Substitutions in a minibinder against a PD(D/E)XK endonuclease domain

Our target is a PD(D/E)XK endonuclease domain-containing protein.

Target sequence: MKYVGKYGEYRVLACLLEQNVEIYPAIKTNQPDFDLTAIPASGKIVRIQVKTTELSNKSTNNAIKCIDKQYDFLVIVIVDKNKTRFFVMTKSEALAAKGDGKLLSTTKQQKKESQVKDILLPYEDKWEKIVNA

Starting binder sequence: QSLRDAQVEVAKILMKKINNRKLKTYGIELIAGNEPKPPSKSKEEVIKYALKKFEKLSIKQQERYIIFLVRLLNREIKKQN

A model of the two together, with the target as the first chain:
Amino acid sequence: MKYVGKYGEYRVLACLLEQNVEIYPAIKTNQPDFDLTAIPASGKIVRIQVKTTELSNKSTNNAIKCIDKQYDFLVIVIVDKNKTRFFVMTKSEALAAKGDGKLLSTTKQQKKESQVKDILLPYEDKWEKIVNA
Amino acid sequence: QSLRDAQVEVAKILMKKINNRKLKTYGIELIAGNEPKPPSKSKEEVIKYALKKFEKLSIKQQERYIIFLVRLLNREIKKQN
């Protein structure tokens, strides 16, 4: 889907607004390394990169490239048919999950079905990481 | 079409969060180039009205309206802090 990235960004933005976090889209010309800027109650300026993929996309295993950039949190958005799932990671957690590999893999094939990789499950809906940043 | 469906879903989420009924409808009428009119009485009717108008907007107009809703919510949040 050509616009799934924009959808994921808006969904993350909506989720954090629901948590009463001031948040704005990044200004693309000046802020190429991240997608959203959040200002939680602490007053810190928090930079968020959003990476979105569809769970039914079998051709790529939905691996994420270029996660070593200038941001504070990575939010992985997995779009599944009837449900959208969110995985909130600090940059260091995302790099650790990638390990020595070139890509951070987000999905796996199990019995001919795409599933979210187990390494992501501890980070599901961990919005408090950003809210309390 | 998938982008339009995604934008409708996001707009619905944001509209449910916003408390100000009048600004929801004034914003969408202004983006559509119409004179603002007060909506019906209930919050649910206001959202239904605004979504009906939103669905007929161009992709670019829909984006402008989503940005408007985000700015409105950020203003409400800043008042609480």
């Amino acid at each position: 889907m050509k616009y799934v990235g924009k959808y994921g960004e808006y969904r993350v933005l909506a989720c954090l607004l629901e948590q009463n976090v001031e948040i704005y889209p990044a200004i693309k010309t000046n802020q190429p390394d991240f997608d959203l800027t959040a200002i939680p109650a602490s007053g810190k300026i928090v930079r968020i990169q959003v990476k979105t993929t569809e769970l039914s996309n079998k051709s790529t295993n939905n691996a994420i490239k270029c996660i070593d950039k200038q941001y504070d949190f990575l939010v992985i958005v997995i779009v599944d048919k009837n449900k959208t799932r969110f995985f909130v990671m600090t940059k260091s957690e995302a790099l650790a999950a990638k390990g020595d590999g070139k890509l951070l893999s987000t999905t796996k094939q199990q019995k001919k079905e795409s599933q979210v990789k187990d390494i992501l499950l501890p980070y599901e809906d961990k919005w408090e990481k950003i809210v309390n940043a | 079409q998938s982008l339009r469906d995604a934008q409708v879903e996001v707009a619905k989420i944001l509209m449910k969060k916003i408390n100000n009924r009048k600004l929801k409808t004034y914003g969408i009428e202004l983006i559509a180039g119409n004179e603002p009119k007060p909506p019906s009485k209930s919050k649910e009717e206001v959202i239904k009205y605004a979504l009906k108008k939103f669905e007929k907007l161009s992709i670019k107009q829909q984006e402008r309206y989503i940005i408007f809703l985000v700015r409105l919510l950020n203003r409400e949040i800043k008042k609480q802090n």

Every structure and every effect on binding described here is a computer prediction, not a measurement.

We begin with two substitutions in the binder's first helix, V10L and K17H, and computed binding stays about level. The binder's V10 rests against target Y7, Y10 and R11, while the longer leucine keeps only Y10. At binder position 17, lysine hydrogen-bonds to the backbone of target E18, and histidine also finds a hydrogen bond to that residue. Elsewhere, binder E63 loses its hydrogen bond to target Y10. The starting design remains our template, the best design so far, on which each round builds.

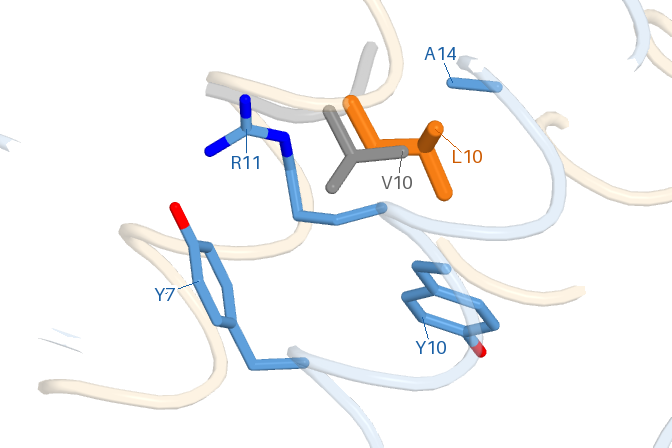
V10L with target Y7, Y10, R11 and A14, showing the old side chain in gray, the new one in orange and target residues in blue. Each close-up shows one of several predicted models, with close polar atoms joined by dashes; only those that persist from model to model count as bonds in the text.

Round two combines E63L and I77Y in the binder's fourth helix, and the modelled interface deteriorates severely. In the template, E63 forms a salt bridge with target K6 and a hydrogen bond with target Y10, neither of which a leucine side chain can make. Binder I77 lies against target L17, N20, V21 and E22, where tyrosine may be too bulky. The variant cannot be placed reliably on the target, and either substitution could be responsible.

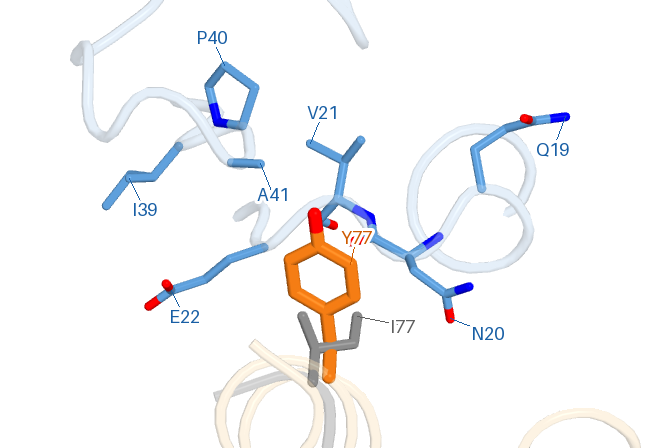
I77Y, laid onto the earlier design's pose, with target residues including N20, V21 and E22.

Next come V10A and I77L, which are predicted to be very damaging. Again, no trustworthy arrangement of the complex emerges. Alanine would offer less surface to target Y7, Y10 and R11 than valine does, and leucine changes the shape presented to target L17 and its neighbouring loop. Both look mild on paper, and we cannot divide the cost between them.

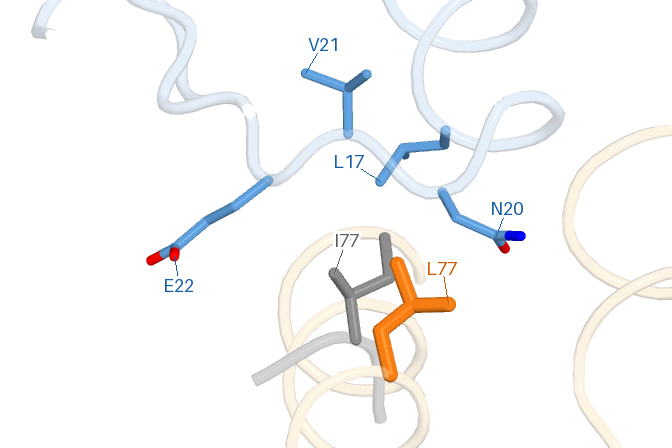
I77L with target L17, N20, V21 and E22.

Round four tries A6V alone, and it is predicted to be tolerated. Valine touches target Y7, just as alanine does. Meanwhile, binder V10 loses touch with target Y7 and R11, and binder E63 loses its hydrogen bond to target Y10. There seems to be room for a larger side chain here, but with no net gain the template stays.

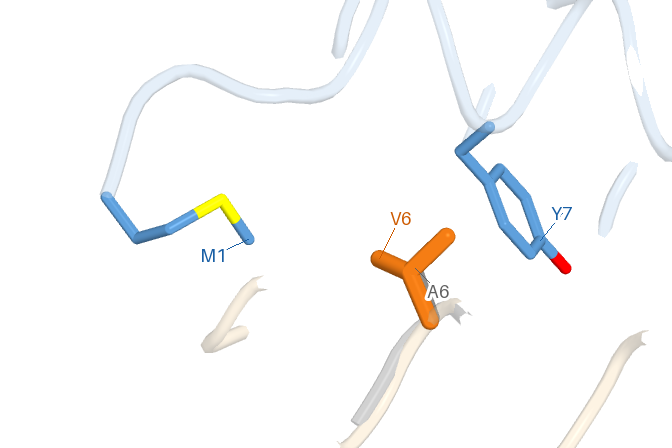
A6V with target M1 and Y7.

In round five, with E9I and L14W, computed binding goes down. The binder's E9 has a hydrogen bond to target Y7 and a salt bridge to target R11, whereas isoleucine merely leans on R11. Binder L14 touches target A14, but tryptophan finds no lasting partner. Binder L3 and Q7 pick up contacts while binder V10 and I13 lose some. The bulky ring may fit poorly, though this pair does not isolate a cause.

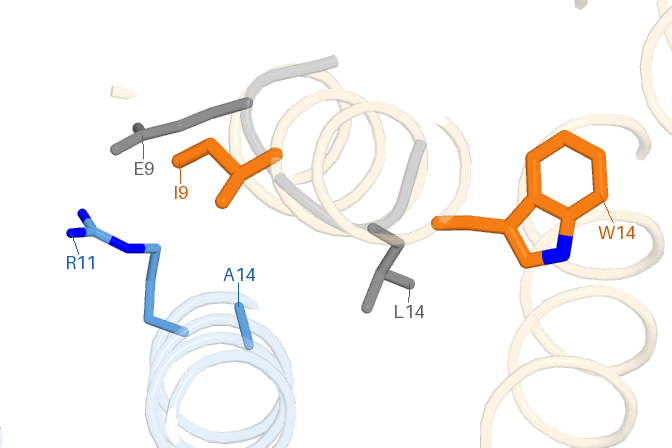
E9I and L14W with target R11 and A14, the old binder laid onto the new pose.

Round six is I59L, in the binder's fourth helix, and the modelled interface is essentially unchanged. Neither isoleucine nor leucine makes sustained contact with the target, which probably explains why the swap matters so little.

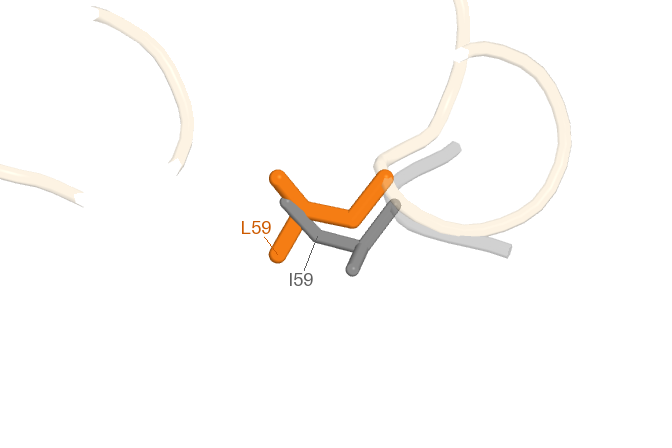
I59L, with no target residue near enough to be drawn.

Now we pair A6V with Q7L, and computed binding goes up. Binder V6 sits against target Y7, as it did in round four. At binder position 7, glutamine only grazes target Y10, while leucine settles against it, a natural match between a hydrophobic side chain and an aromatic ring. Binder E9 gives up its packing against target Y7. Since A6V alone was neutral, the gain probably comes from Q7L, by itself or in concert with the valine. Both substitutions go into the template.

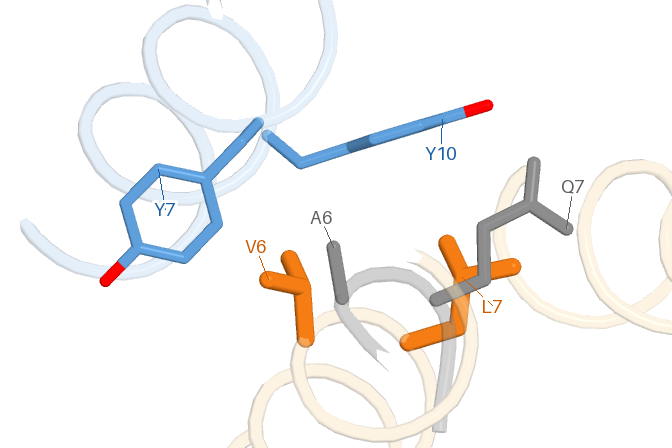
A6V and Q7L with target Y7 and Y10.

Round eight brings V6I and L73I, with a neutral predicted effect. Isoleucine at binder position 6 reaches beyond target Y7 to M1 and Y3, and binder position 73 touches target L17 with either side chain. A longer reach does not necessarily make a better design, and neither substitution is kept.

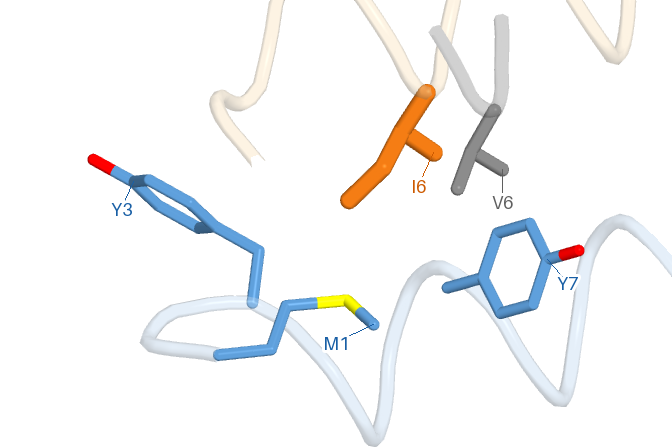
V6I with target M1, Y3 and Y7.

Then we have L14R with E63P, a pair expected to hurt badly. The prediction settles on no dependable binding mode. In this template, binder L14 lightly brushes target L17, a hydrophobic neighbour poorly suited to a charged arginine. Proline removes the side chain that bonds with target K6 and Y10, and it may also distort the binder's fourth helix. Either change could explain the drop.

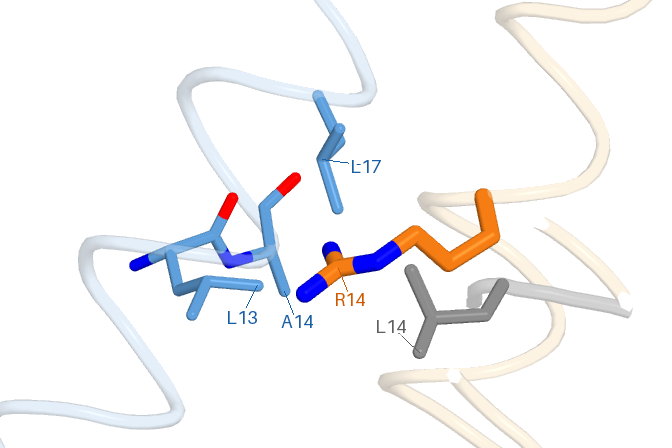
L14R, laid onto the earlier design's pose, with target L13, A14 and L17.

Round ten tests E9F, and the modelled interface improves. The binder gives up its salt bridge to target R11, the new ring lies against target A14, and the whole binder shifts. Binder L3 now reaches target K6, and binder V6 adds target Y10 and R11. On the fourth helix, binder V70 and L73 leave target L17, and binder N74 loses its hydrogen bond to the backbone of target I23.

A plausible reading is that the small target alanine leaves room for a large ring, and that the first helix sits better as a result. So the salt bridge is dispensable, and its loss need not be what hurt in round five. F9 joins the template.

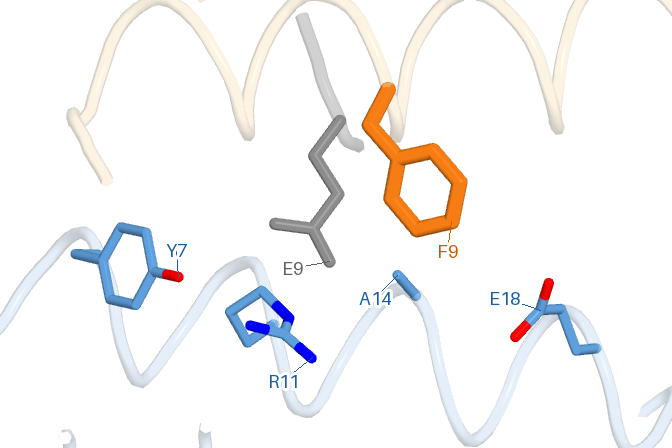
E9F with target Y7, R11, A14 and E18.

In round eleven, I77R is predicted to be advantageous. After the shift, binder I77 has no persistent contact with the target, whereas arginine just reaches target N20, V21 and E22. A long, positive side chain may suit this exposed spot near a glutamate, but no salt bridge appears, and such faint contacts do not fully explain the gain. The setting also differs from rounds two and three, when this position lay against the target in the template. We carry R77 forward.

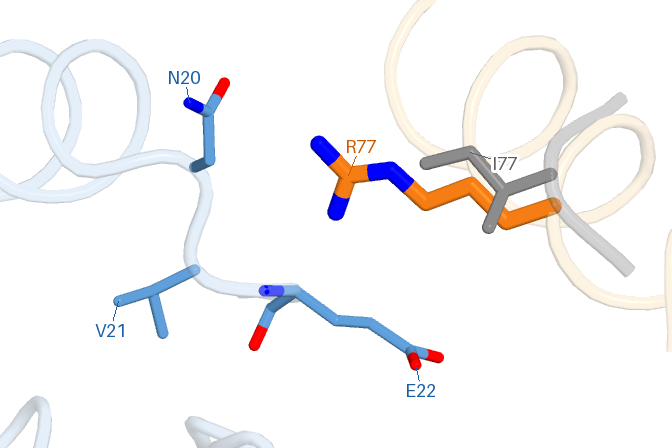
I77R with target N20, V21 and E22.

Round twelve puts Q1H at the binder's N-terminus, and it is expected to hurt. The glutamine both rests against target Y7 and hydrogen-bonds to it. Histidine keeps the contact and adds one with target N82, but the hydrogen bond is gone. That suggests the bond is worth more than the extra surface, and we keep Q1.

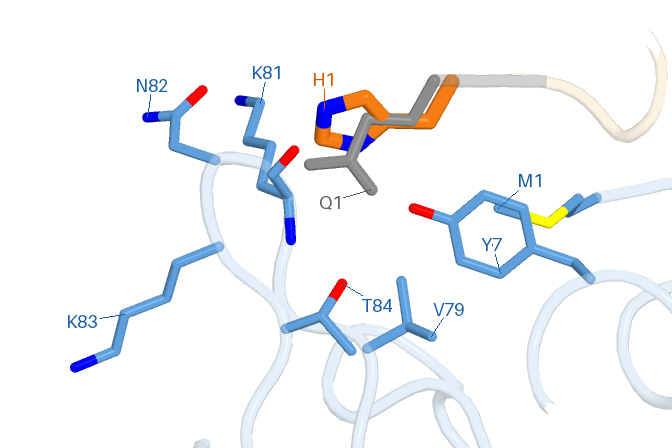
Q1H with target residues including M1, Y7 and N82.

With I59Y in round thirteen, computed binding holds roughly steady. Binder I59 now skims target Y3, and tyrosine makes fuller contact with it. The contacts do not tell us why this brings no benefit, but as in round six, the position seems permissive. The template is unchanged.

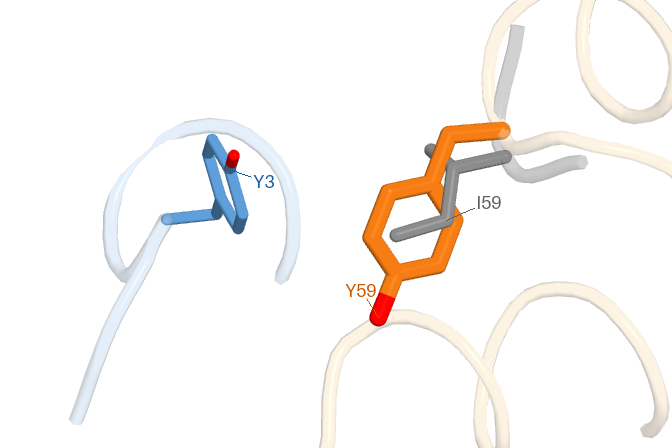
I59Y with target Y3.

Round fourteen combines Q1M and I13V, and computed binding goes down sharply. Methionine stays against target Y7 but, like histidine, lacks the hydrogen bond. Binder I13 spans target A14, L17 and E18, while the shorter valine retains only a glancing contact with L17. Binder F9 gains a contact with target E18, evidently too little to compensate. Both losses may contribute, in shares we cannot separate.

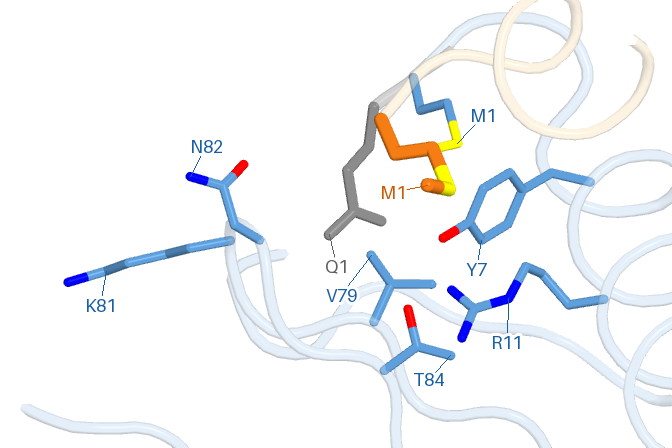
Q1M with target residues including M1, Y7 and R11.

For round fifteen we take L14N, which is predicted to be highly damaging. In the template, binder L14 nestles against target L17; with asparagine, the complex can no longer be modelled with confidence. This substitution stands alone, so the effect belongs to position 14. Asparagine is polar and less at home in a helix, and it may weaken both the hydrophobic contact and the binder's own fold. Together with the tryptophan and arginine variants, this suggests that a medium-sized aliphatic side chain suits the site.

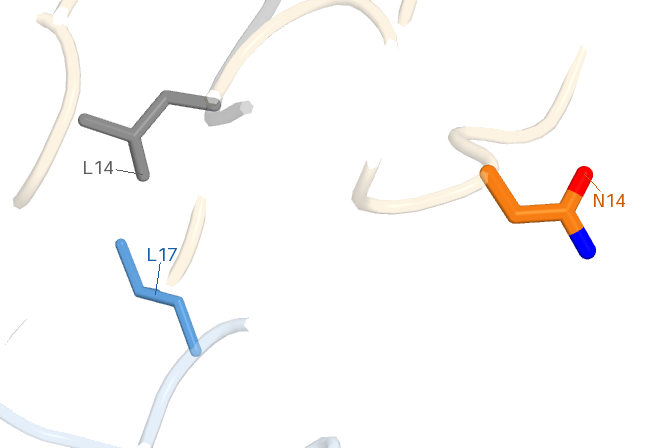
L14N, laid onto the earlier design's pose, with target L17.

Round sixteen introduces L3A and R77A, and the modelled interface deteriorates greatly. Binder L3 touches target Y3 and K6, but alanine reaches only Y3. Alanine at binder position 77 loses the arginine's light contact with target N20, V21 and E22. The binder shifts: its F9 moves from target A14 to R11, its V6 leaves target Y10, and its Q1 no longer rests against target Y7. New contacts from binder I59 and V70 do not make up for this. The longer side chains may help hold the binder in position, though neither is tested separately here.

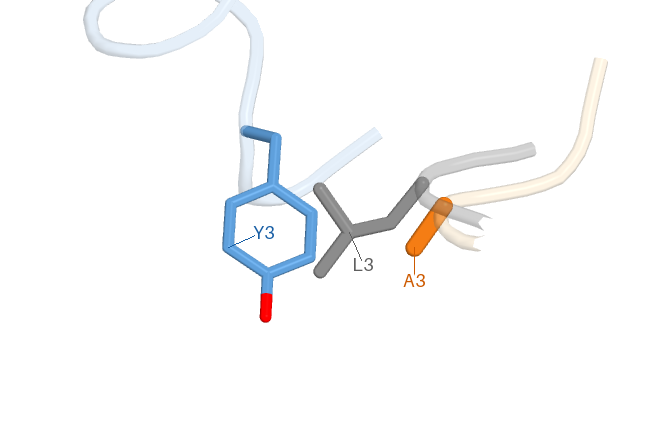
L3A with target Y3, the old binder laid onto the new pose.

The best design overall is therefore the template from round eleven, carrying A6V, Q7L, E9F and I77R. Its computed binding is far better than that of the start, and its interface is predicted with confidence.

Final binder sequence: QSLRDVLVFVAKILMKKINNRKLKTYGIELIAGNEPKPPSKSKEEVIKYALKKFEKLSIKQQERYIIFLVRLLNRERKKQN

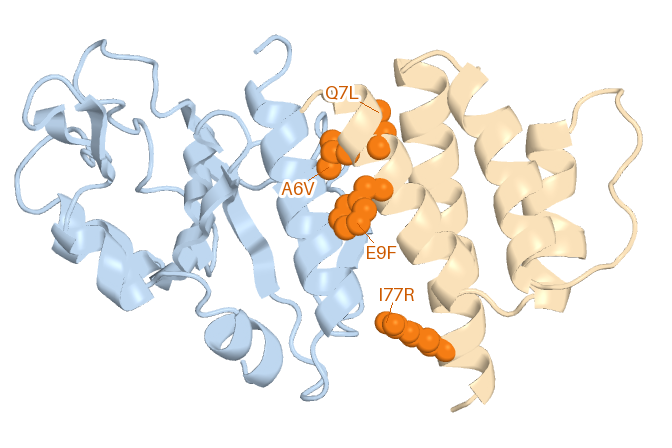
The final complex, with the target in pale blue, the binder in pale orange and side chains that differ from the start as orange spheres.

So what does this target want? The predictions favor a largely hydrophobic binder helix laid along the target helix that runs from K6 to E18. At one end, binder L3 covers target Y3 and K6, binder V6 meets target Y7, Y10 and R11, and binder L7 lies against target Y10. In the middle, binder V10 touches target Y10 and A14, and an aromatic ring at binder position 9 does better than the original glutamate. Further along, binder I13 and L14 supply aliphatic contact around target L17.

Polar side chains complete the modelled interface. Binder Q1 hydrogen-bonds to target Y7, and binder K17 to target N20 and the backbone of L17. From the fourth helix, binder E63 bonds with target K6 and Y10, and binder N74 with target Y24, while binder I66 and V70 cover those same tyrosines. In this pose, arginine is favored over isoleucine at binder position 77, and position 59 accepts the substitutions tried.

The predictions argue most directly against asparagine at binder position 14 and against giving up the hydrogen bond from binder Q1. They also suggest avoiding bulky or charged side chains at binder position 14, replacing binder E63, and shrinking binder positions 3, 10, 13 or 77, although those warnings come from paired substitutions and are less certain.